# Substitutions in a minibinder against sigma factor CnrH

The target was the RNA polymerase sigma factor CnrH from the Terrabacteria group, and the binder was a helical protein of 66 residues. All structures and binding outcomes here were predicted by computer, not measured.

Target sequence: MEHIGTTDAELLTRLADGDQQALALIFDRHAAAVTRYAWALAPTRMDVEEVVQDTFLTAWRKASTITIAQTSMLPWLLVTCRYLAFNANRKQARNRADTLTESDRAHRAGLGGGTERADQAREELRWVMDEIERLEPVDRQICELCLVEGRPYQEVADALGLSVGAVKQRVSRNRARLRKAVTVDEN

Starting binder: MDKITRKEFRKLSGKRISFLDVPISDDDLKKLIKLFIEMIIGDDDDDQEEKLQKIIDFLKELQKRQ

Folding the sequences together gives this model.
Amino acid sequence: MEHIGTTDAELLTRLADGDQQALALIFDRHAAAVTRYAWALAPTRMDVEEVVQDTFLTAWRKASTITIAQTSMLPWLLVTCRYLAFNANRKQARNRADTLTESDRAHRAGLGGGTERADQAREELRWVMDEIERLEPVDRQICELCLVEGRPYQEVADALGLSVGAVKQRVSRNRARLRKAVTVDEN
Amino acid sequence: MDKITRKEFRKLSGKRISFLDVPISDDDLKKLIKLFIEMIIGDDDDDQEEKLQKIIDFLKELQKRQ
Repeated sequence: MEHIGTTDAELLTRLADGDQQALALIFDRHAAAVTRYAWALAPTRMDVEEVVQDTFLTAWRKASTITIAQTSMLPWLLVTCRYLAFNANRKQARNRADTLTESDRAHRAGLGGGTERADQAREELRWVMDEIERLEPVDRQICELCLVEGRPYQEVADALGLSVGAVKQRVSRNRARLRKAVTVDEN
Repeated sequence: MDKITRKEFRKLSGKRISFLDVPISDDDLKKLIKLFIEMIIGDDDDDQEEKLQKIIDFLKELQKRQ
């Protein structure tokens, strides 16, 4: 009860000092939101628990490097969750790398057990991930780091040995390409 | 300063939340997926921070409905 009024910034400082109670409080505060996001992004329901748990363990491991501009860790947690869910989707996309063929009849029969609206949105996400996986290596890395993970262009430029201008040009080109591919298939 | 292992955290987190019981409707799930897709392929003029804020705002709305 004494910790109800504690800010995330205060909890982050304690987390960086190895305070396990701070980790529990951050988890209690944000786990439901992170779980909902993981349900939307993870490729299977079995992955959801692992993605959520790994999100908070990553916060524990990296606590001394986390900077929040506001009083909430939720933005950082969601970015981390997105990265972990993307890795799970990328593994699934590699298993389907040879397919631009029509979906098999099992999807039309609803054998997956989910609702039709949720299945359609997951199919669209799968198509986006498949398109990213088919890109040339440099473009794939740029899409993964800039668009999926949302990293600043300067950070990505440094990591890839490119200028910020080159990263920006490739981001714009690839985003337009991906947008066309998804829109044409839907129409 | 105590360290926490992955096994210890999995035990602690499982006692605090049932991940399968966190409610989200199919329509809300579809909206979250669409917001994420828009983050990837949306217009270049949109700020990445603004796109993330839309997701945060939606998650806060869902939490209020419980």

The starting design lay across several target helices. In its first two helices, F9 and F19 rested against target F27 and Q53, and the following loop crossed target R36. Binder helix 3 laid a hydrophobic stripe, from L29 to I41, along target A40, L125 and L178, ending in backbone hydrogen bonds to target R175 and R179. Helix 4 covered target Y37, P75 and L78. Each mutant was built on the current lead, initially this design.

1. M1Y, I17M, D26Y and G42Q left predicted binding about the same. The new tyrosines reached target W60 and R61 from position 1, and R117 and A118 from position 26. However, binder residue 17 left target F27, and residue 42 lost its backbone hydrogen bond to target R179. These changes may have cancelled out, and none was kept.

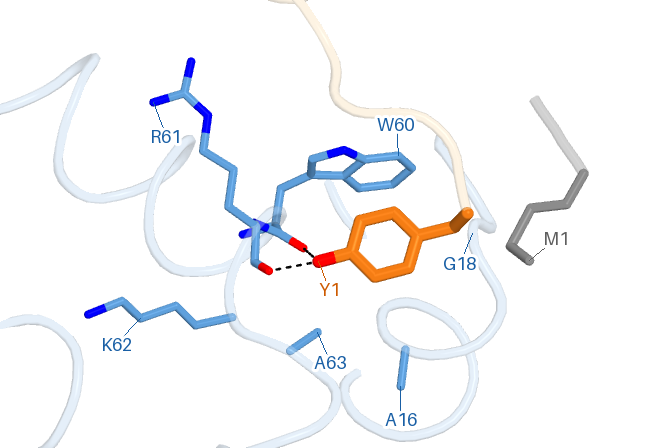
M1Y near target W60 and R61, with the old binder laid onto the new pose (old side chain gray, new orange, target residues blue). Only one of the repeated predictions is pictured each time, with dashes for its possible hydrogen bonds; only those that persist from model to model count as bonds in the text.

2. K3A, L32E, I41W and Q63D caused a large predicted loss and were discarded. The binder shifted, its E32 abandoning target Y37 and A40 and its W41 only grazing target R179. Charge and bulk probably suited these hydrophobic sites poorly, despite a new salt bridge from binder D63 to target R36.

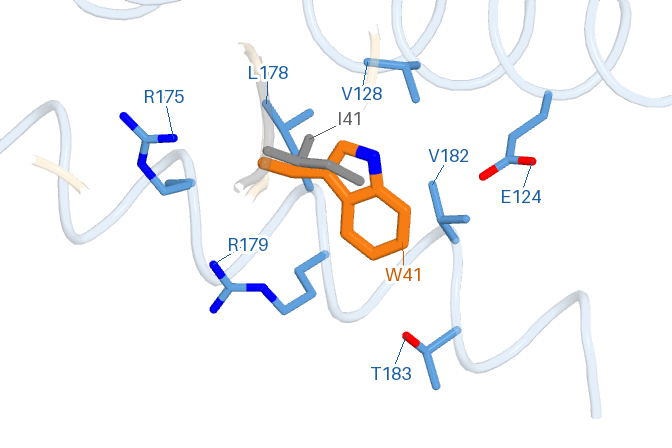
I41W among target V128, L178, R179 and V182.

3. I4K, G14S, I17P and M39Y made little predicted difference and were not kept. Binder Y39 added a hydrogen bond to target R82, while positions 4 and 17 lost their hydrophobic contacts, which therefore seemed dispensable. Position 14 stayed off the interface.

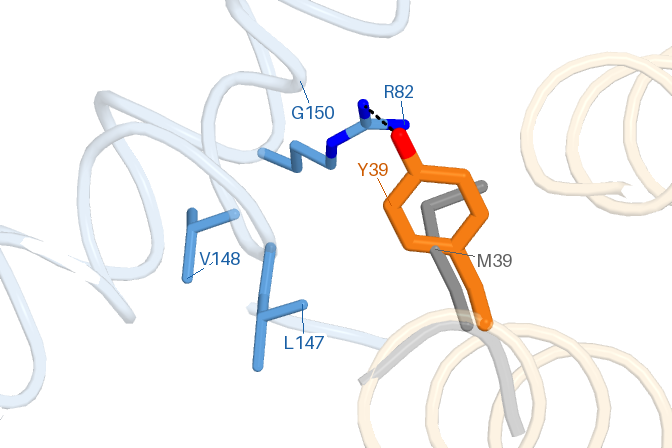
M39Y beside target R82, L147 and V148.

4. R6A, F9L, I37W and I41Q made a much poorer predicted binder, which was dropped. Alanine removed the salt bridge to target D54, and the smaller L9 no longer reached target F56. Binder W37 moved off target E124 and L125, while polar Q41 lost target L178 and V182. With both regions disturbed, no single substitution could be blamed.

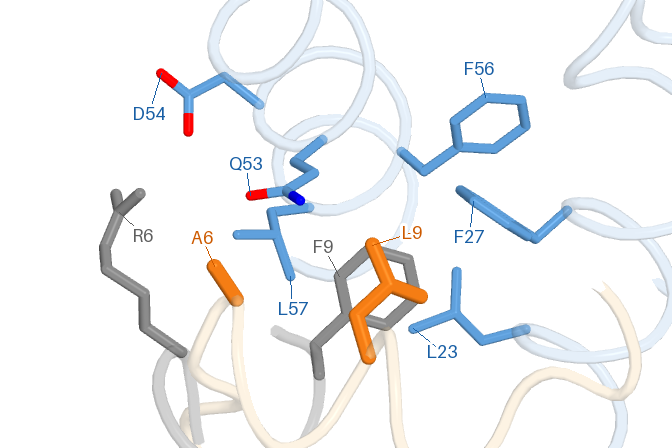
F9L and R6A near target F27, D54, F56 and L57.

5. K15R, I17S, F36I and I40L brought a predicted gain, and this mutant became the current lead. Binder I36 kept target L41 and L125 while trading R82 and M129 for Y37, and binder L40 additionally reached target F86. Neither R15 nor S17 held the target steadily. A better fit of helix 3 was thus a plausible cause, though no substitution was tested alone.

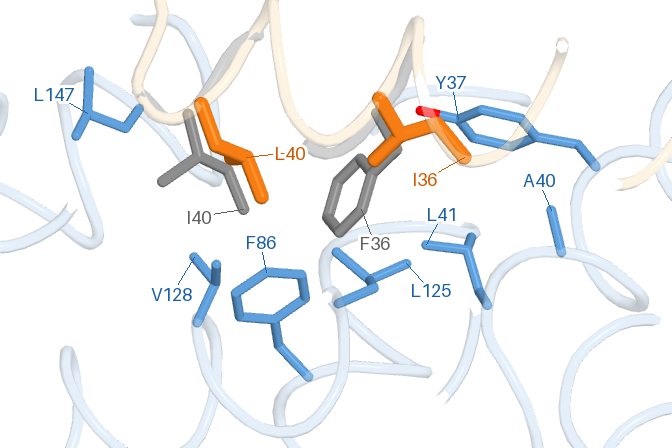
I40L and F36I among target Y37, L41, F86, L125 and L147.

6. With R6T, S13M, P23F and G42Q, predicted binding held level, and the current lead stayed. Threonine gave up the salt bridges to target E50 and D54, suggesting that they were not essential. Binder M13 added target A24, and the backbone at position 42 switched from target R179 to R175. Binder F23 retained the backbone hydrogen bond to target R36.

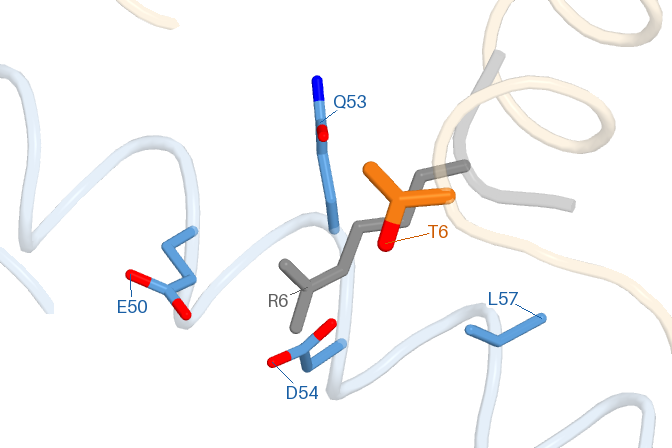
R6T facing target E50, Q53, D54 and L57.

7. F19Y, S25T, I41V and Q48E produced neither a predicted gain nor a loss, and were set aside. Binder V41 lost target V182 but still met V128, L178 and R179, so a smaller aliphatic side chain appeared adequate. Binder E48 paired with target R175, whereas Y19 withdrew from target E49 and V52.

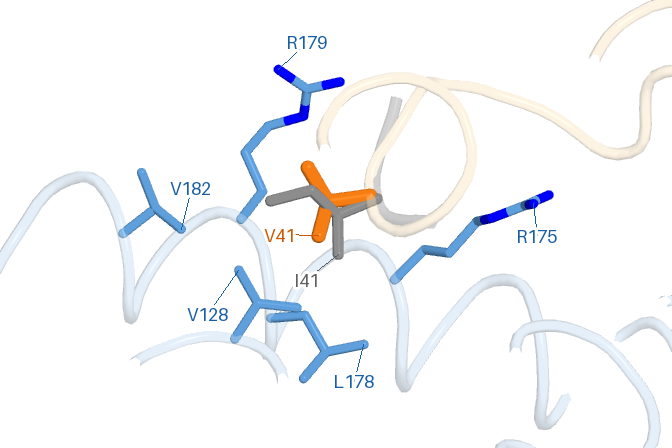
I41V among target V128, L178, R179 and V182.

8. R6Y, S13Y, I37A and Q66W weakened predicted binding and were rejected. Binder Y6 exchanged salt bridges for contact with target Q53 and L57, and Y13 moved from target F27 to L23 and A24. Alanine at binder position 37 scarcely reached target L125 and lost E124, probably leaving a gap along helix 3.

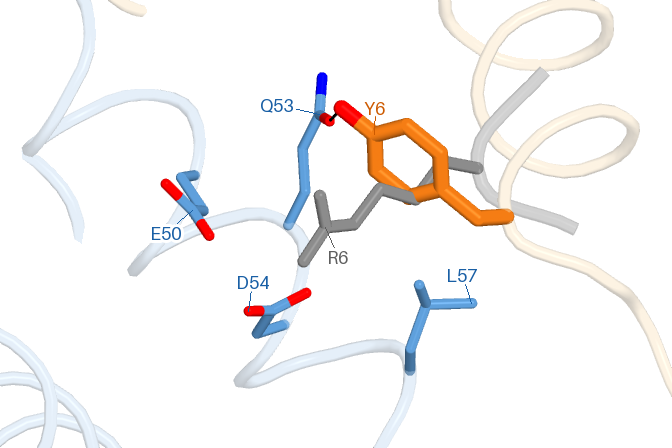
R6Y beside target E50, Q53, D54 and L57.

9. After V22N, I41N, D43M and Q63M, predicted binding was far weaker, and the current lead stood. The binder changed position, leaving none of the new residues in steady contact. Its V22 had nestled against target A32, T35 and R36, and its I41 against target V128 and L178. Polar asparagine likely could not replace these hydrophobic anchors.

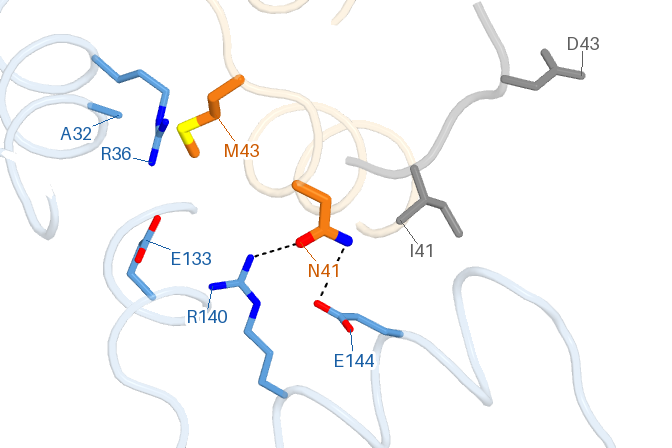
I41N and D43M, with the old binder laid onto the new pose and target A32, R36, E133, R140 and E144 drawn.

10. I4E, F19Y, Q48P and I56V gave a comparable predicted binder that was not carried forward. Binder E4 let go of target Q20, L57 and W60, and V56 kept target P75 but lost L74 and L78. A hydrogen bond from binder Y19 to target Q53, and contact between P48 and target G150, may have compensated.

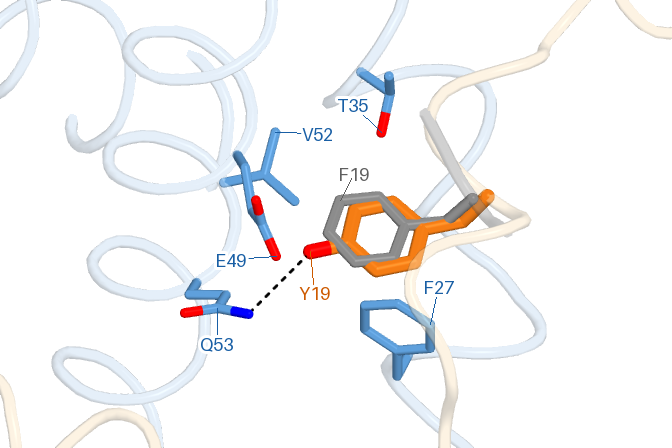
F19Y near target F27, V52 and Q53.

11. R6Q, D21I, I33F and I55R led to a large predicted loss and were dropped. The first two removed salt bridges to target E50, D54 and R45. Binder R55 brought positive charge close to target R82, a likely source of repulsion. Binder F33 kept the same neighbours as isoleucine, so the contacts did not reveal whether its bulk mattered.

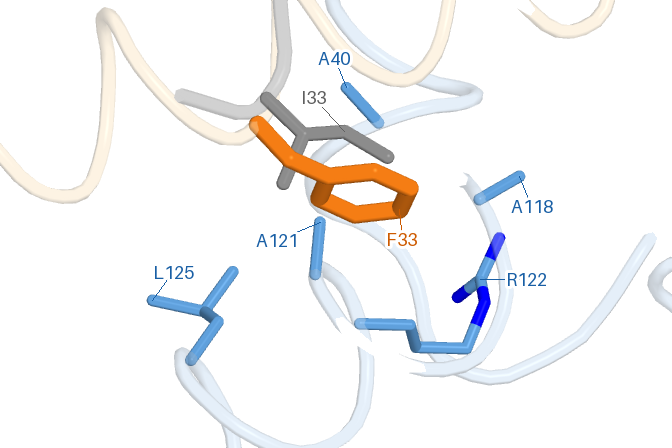
I33F among target A40, A121, R122 and L125.

12. L20N, D43Q, D45W and I56D yielded a poorer predicted binder, also discarded. Binder N20 lost target R45 and V48, along with the backbone hydrogen bond to target W39. Binder D56 largely left the target's L74, P75 and L78 patch, plausibly because burying a carboxylate against nonpolar groups is costly.

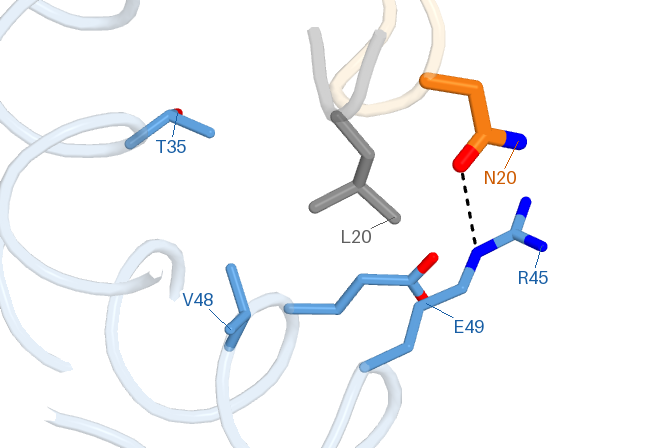
L20N beside target R45, V48 and E49.

13. D2E, S13T, K30R and M39L made a better predicted binder, which became the current lead. Binder R30 lay against target R117, where lysine had only brought a like charge close. Binder T13 moved from target F27 to L23, and R15 took over from R16 in pairing with target D28. Binder L39 preserved the contacts with target R82 and R175, while E2 came unfavorably near target E50. The contacts explained this gain only partly.

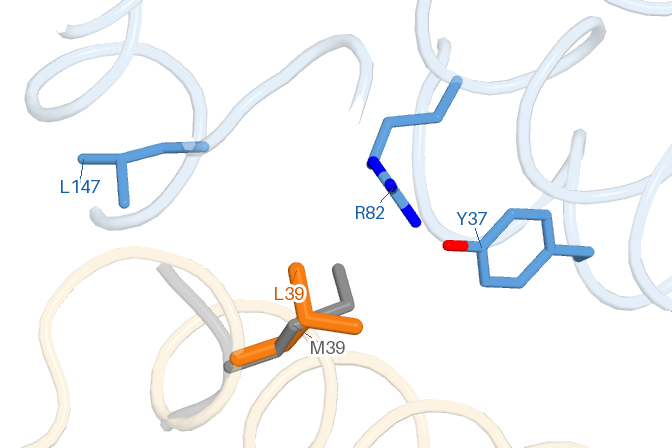
M39L near target Y37, R82 and L147.

14. D26P, L29K, L32V and I55E resulted in a predicted loss and were not kept. Proline removed a hydrogen bond to the backbone of target A118, and lysine put positive charge into a hydrophobic site near target R122. These costs apparently outweighed binder E55's new bonds to target Y37 and R82. Binder V32 kept leucine's partners.

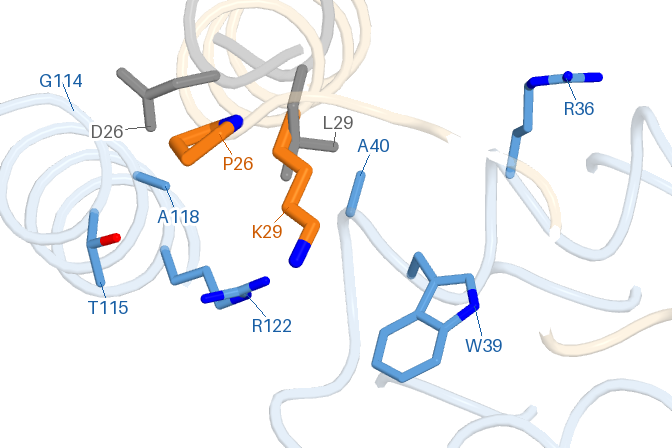
L29K and D26P near target W39, A40, A118 and R122.

15. F19L, V22H, L32Y and D46F made predicted binding much weaker and were rejected. Binder L19 slipped away from target F27 and V52, H22 only brushed target R36, and F46 could not maintain the salt bridge to target K168. Binder Y32 gained a hydrogen bond to the backbone of target Y37, seemingly too little to offset these losses.

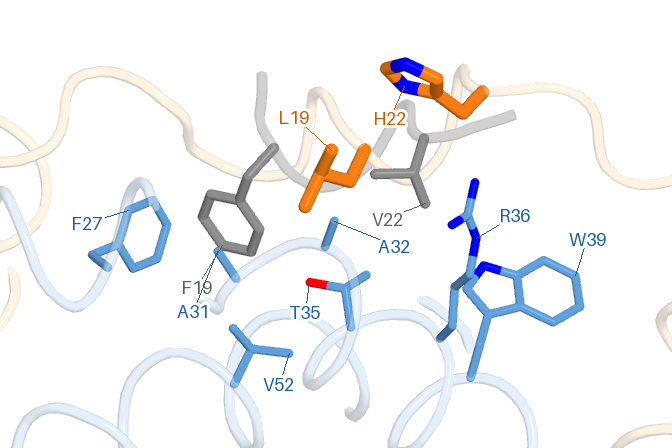
F19L and V22H among target F27, A32, T35 and R36.

16. I24F, E38D, L40I and D45K gave a predicted loss, leaving the current lead in place. Although binder F24 added target W39, restoring isoleucine at position 40 lost target V128 and L147. This echoed mutant 5 in suggesting a preference for leucine, though isoleucine had reached both residues in the starting design.

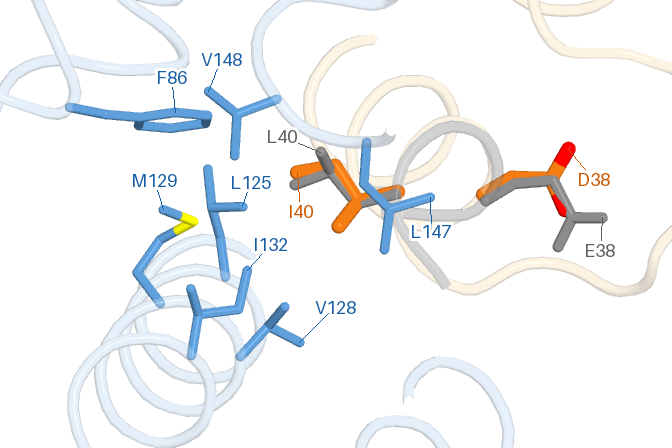
L40I and E38D with target F86, L125, V128 and L147.

17. E2S, L20Y, L39E and D45R left predicted binding essentially unchanged and were not adopted. Serine removed the like-charge pairing with target E50, and binder E39 formed a salt bridge with target R82. Binder Y20 kept its backbone bond to target W39 and reached T35 and V52, but binder F19 lost those last two, perhaps making an even trade.

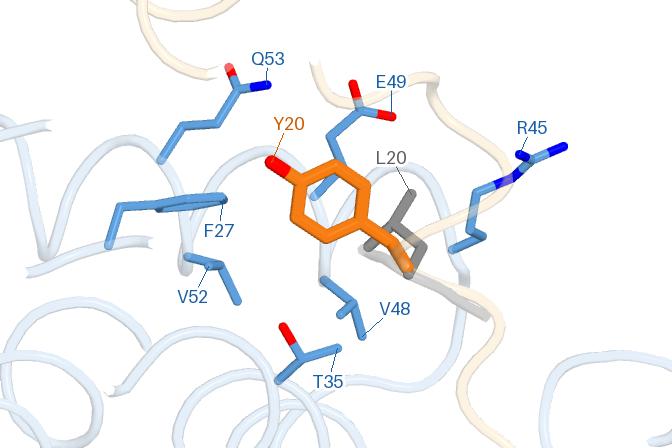
L20Y among target T35, R45, E49 and V52.

18. L12I, R15K, F19Y and Q63N gave a similar predicted binder, so the current lead remained. Binder K15 lost the salt bridge to target D28, and N63 the hydrogen bond to target R36, while Y19 still met target F27 and V52. A new salt bridge between binder D45 and target R175 may have helped balance this.

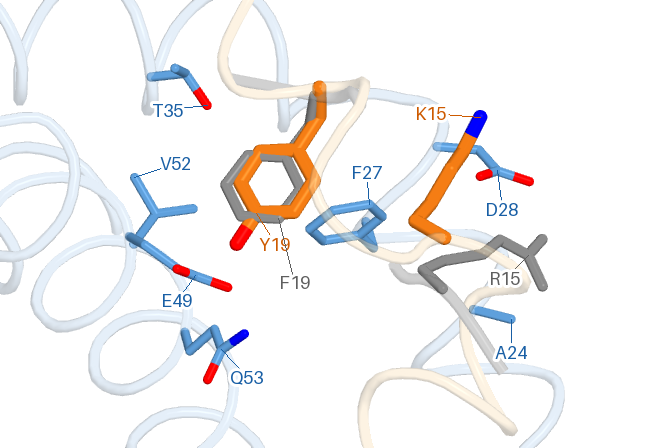
F19Y and R15K near target F27, D28 and V52.

The best design was mutant 13, a far better predicted binder than the start. It carried K15R, I17S, F36I and I40L from mutant 5, plus D2E, S13T, K30R and M39L.

Final binder: MEKITRKEFRKLTGRRSSFLDVPISDDDLRKLIKLIIELLIGDDDDDQEEKLQKIIDFLKELQKRQ

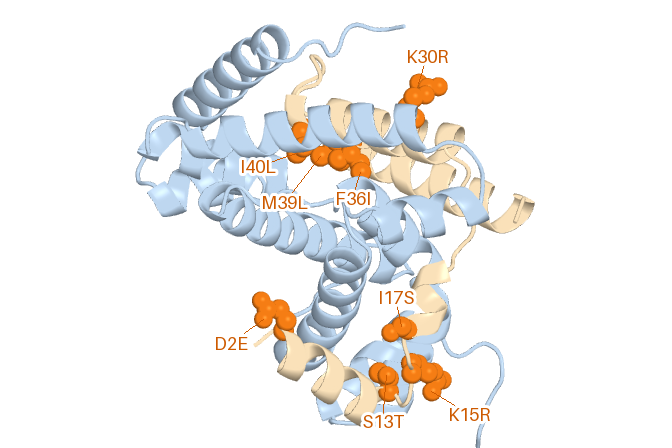
The final complex, with the target pale blue, the binder pale orange and side chains that differ from the start as orange spheres.

Because substitutions always came in groups, the preferences of single positions remain inferences. Above all, the predictions favored an aliphatic face on binder helix 3: L29, L32 and I33 around target A40, I36 and I37 on target L125, and L40 against target V128 and L147. Binder position 41 accepted isoleucine or valine, with the nearby backbone bonding to target R175 and R179. Tryptophan, glutamine and asparagine there all accompanied large predicted losses.

Elsewhere on the binder, the predictions favored an aromatic ring at 19 against target F27, leucine or tyrosine at 20, valine at 22 beside target T35, and isoleucine or valine at 56 on target P75. Binder positions 4, 17 and 39 tolerated varied chemistry. The predictions disfavored charge at 29, 32, 55 or 56, asparagine at 20, polar residues at 22, and large size changes at 37. Mutants that added salt bridges while disturbing these hydrophobic sites were still poorer predicted binders.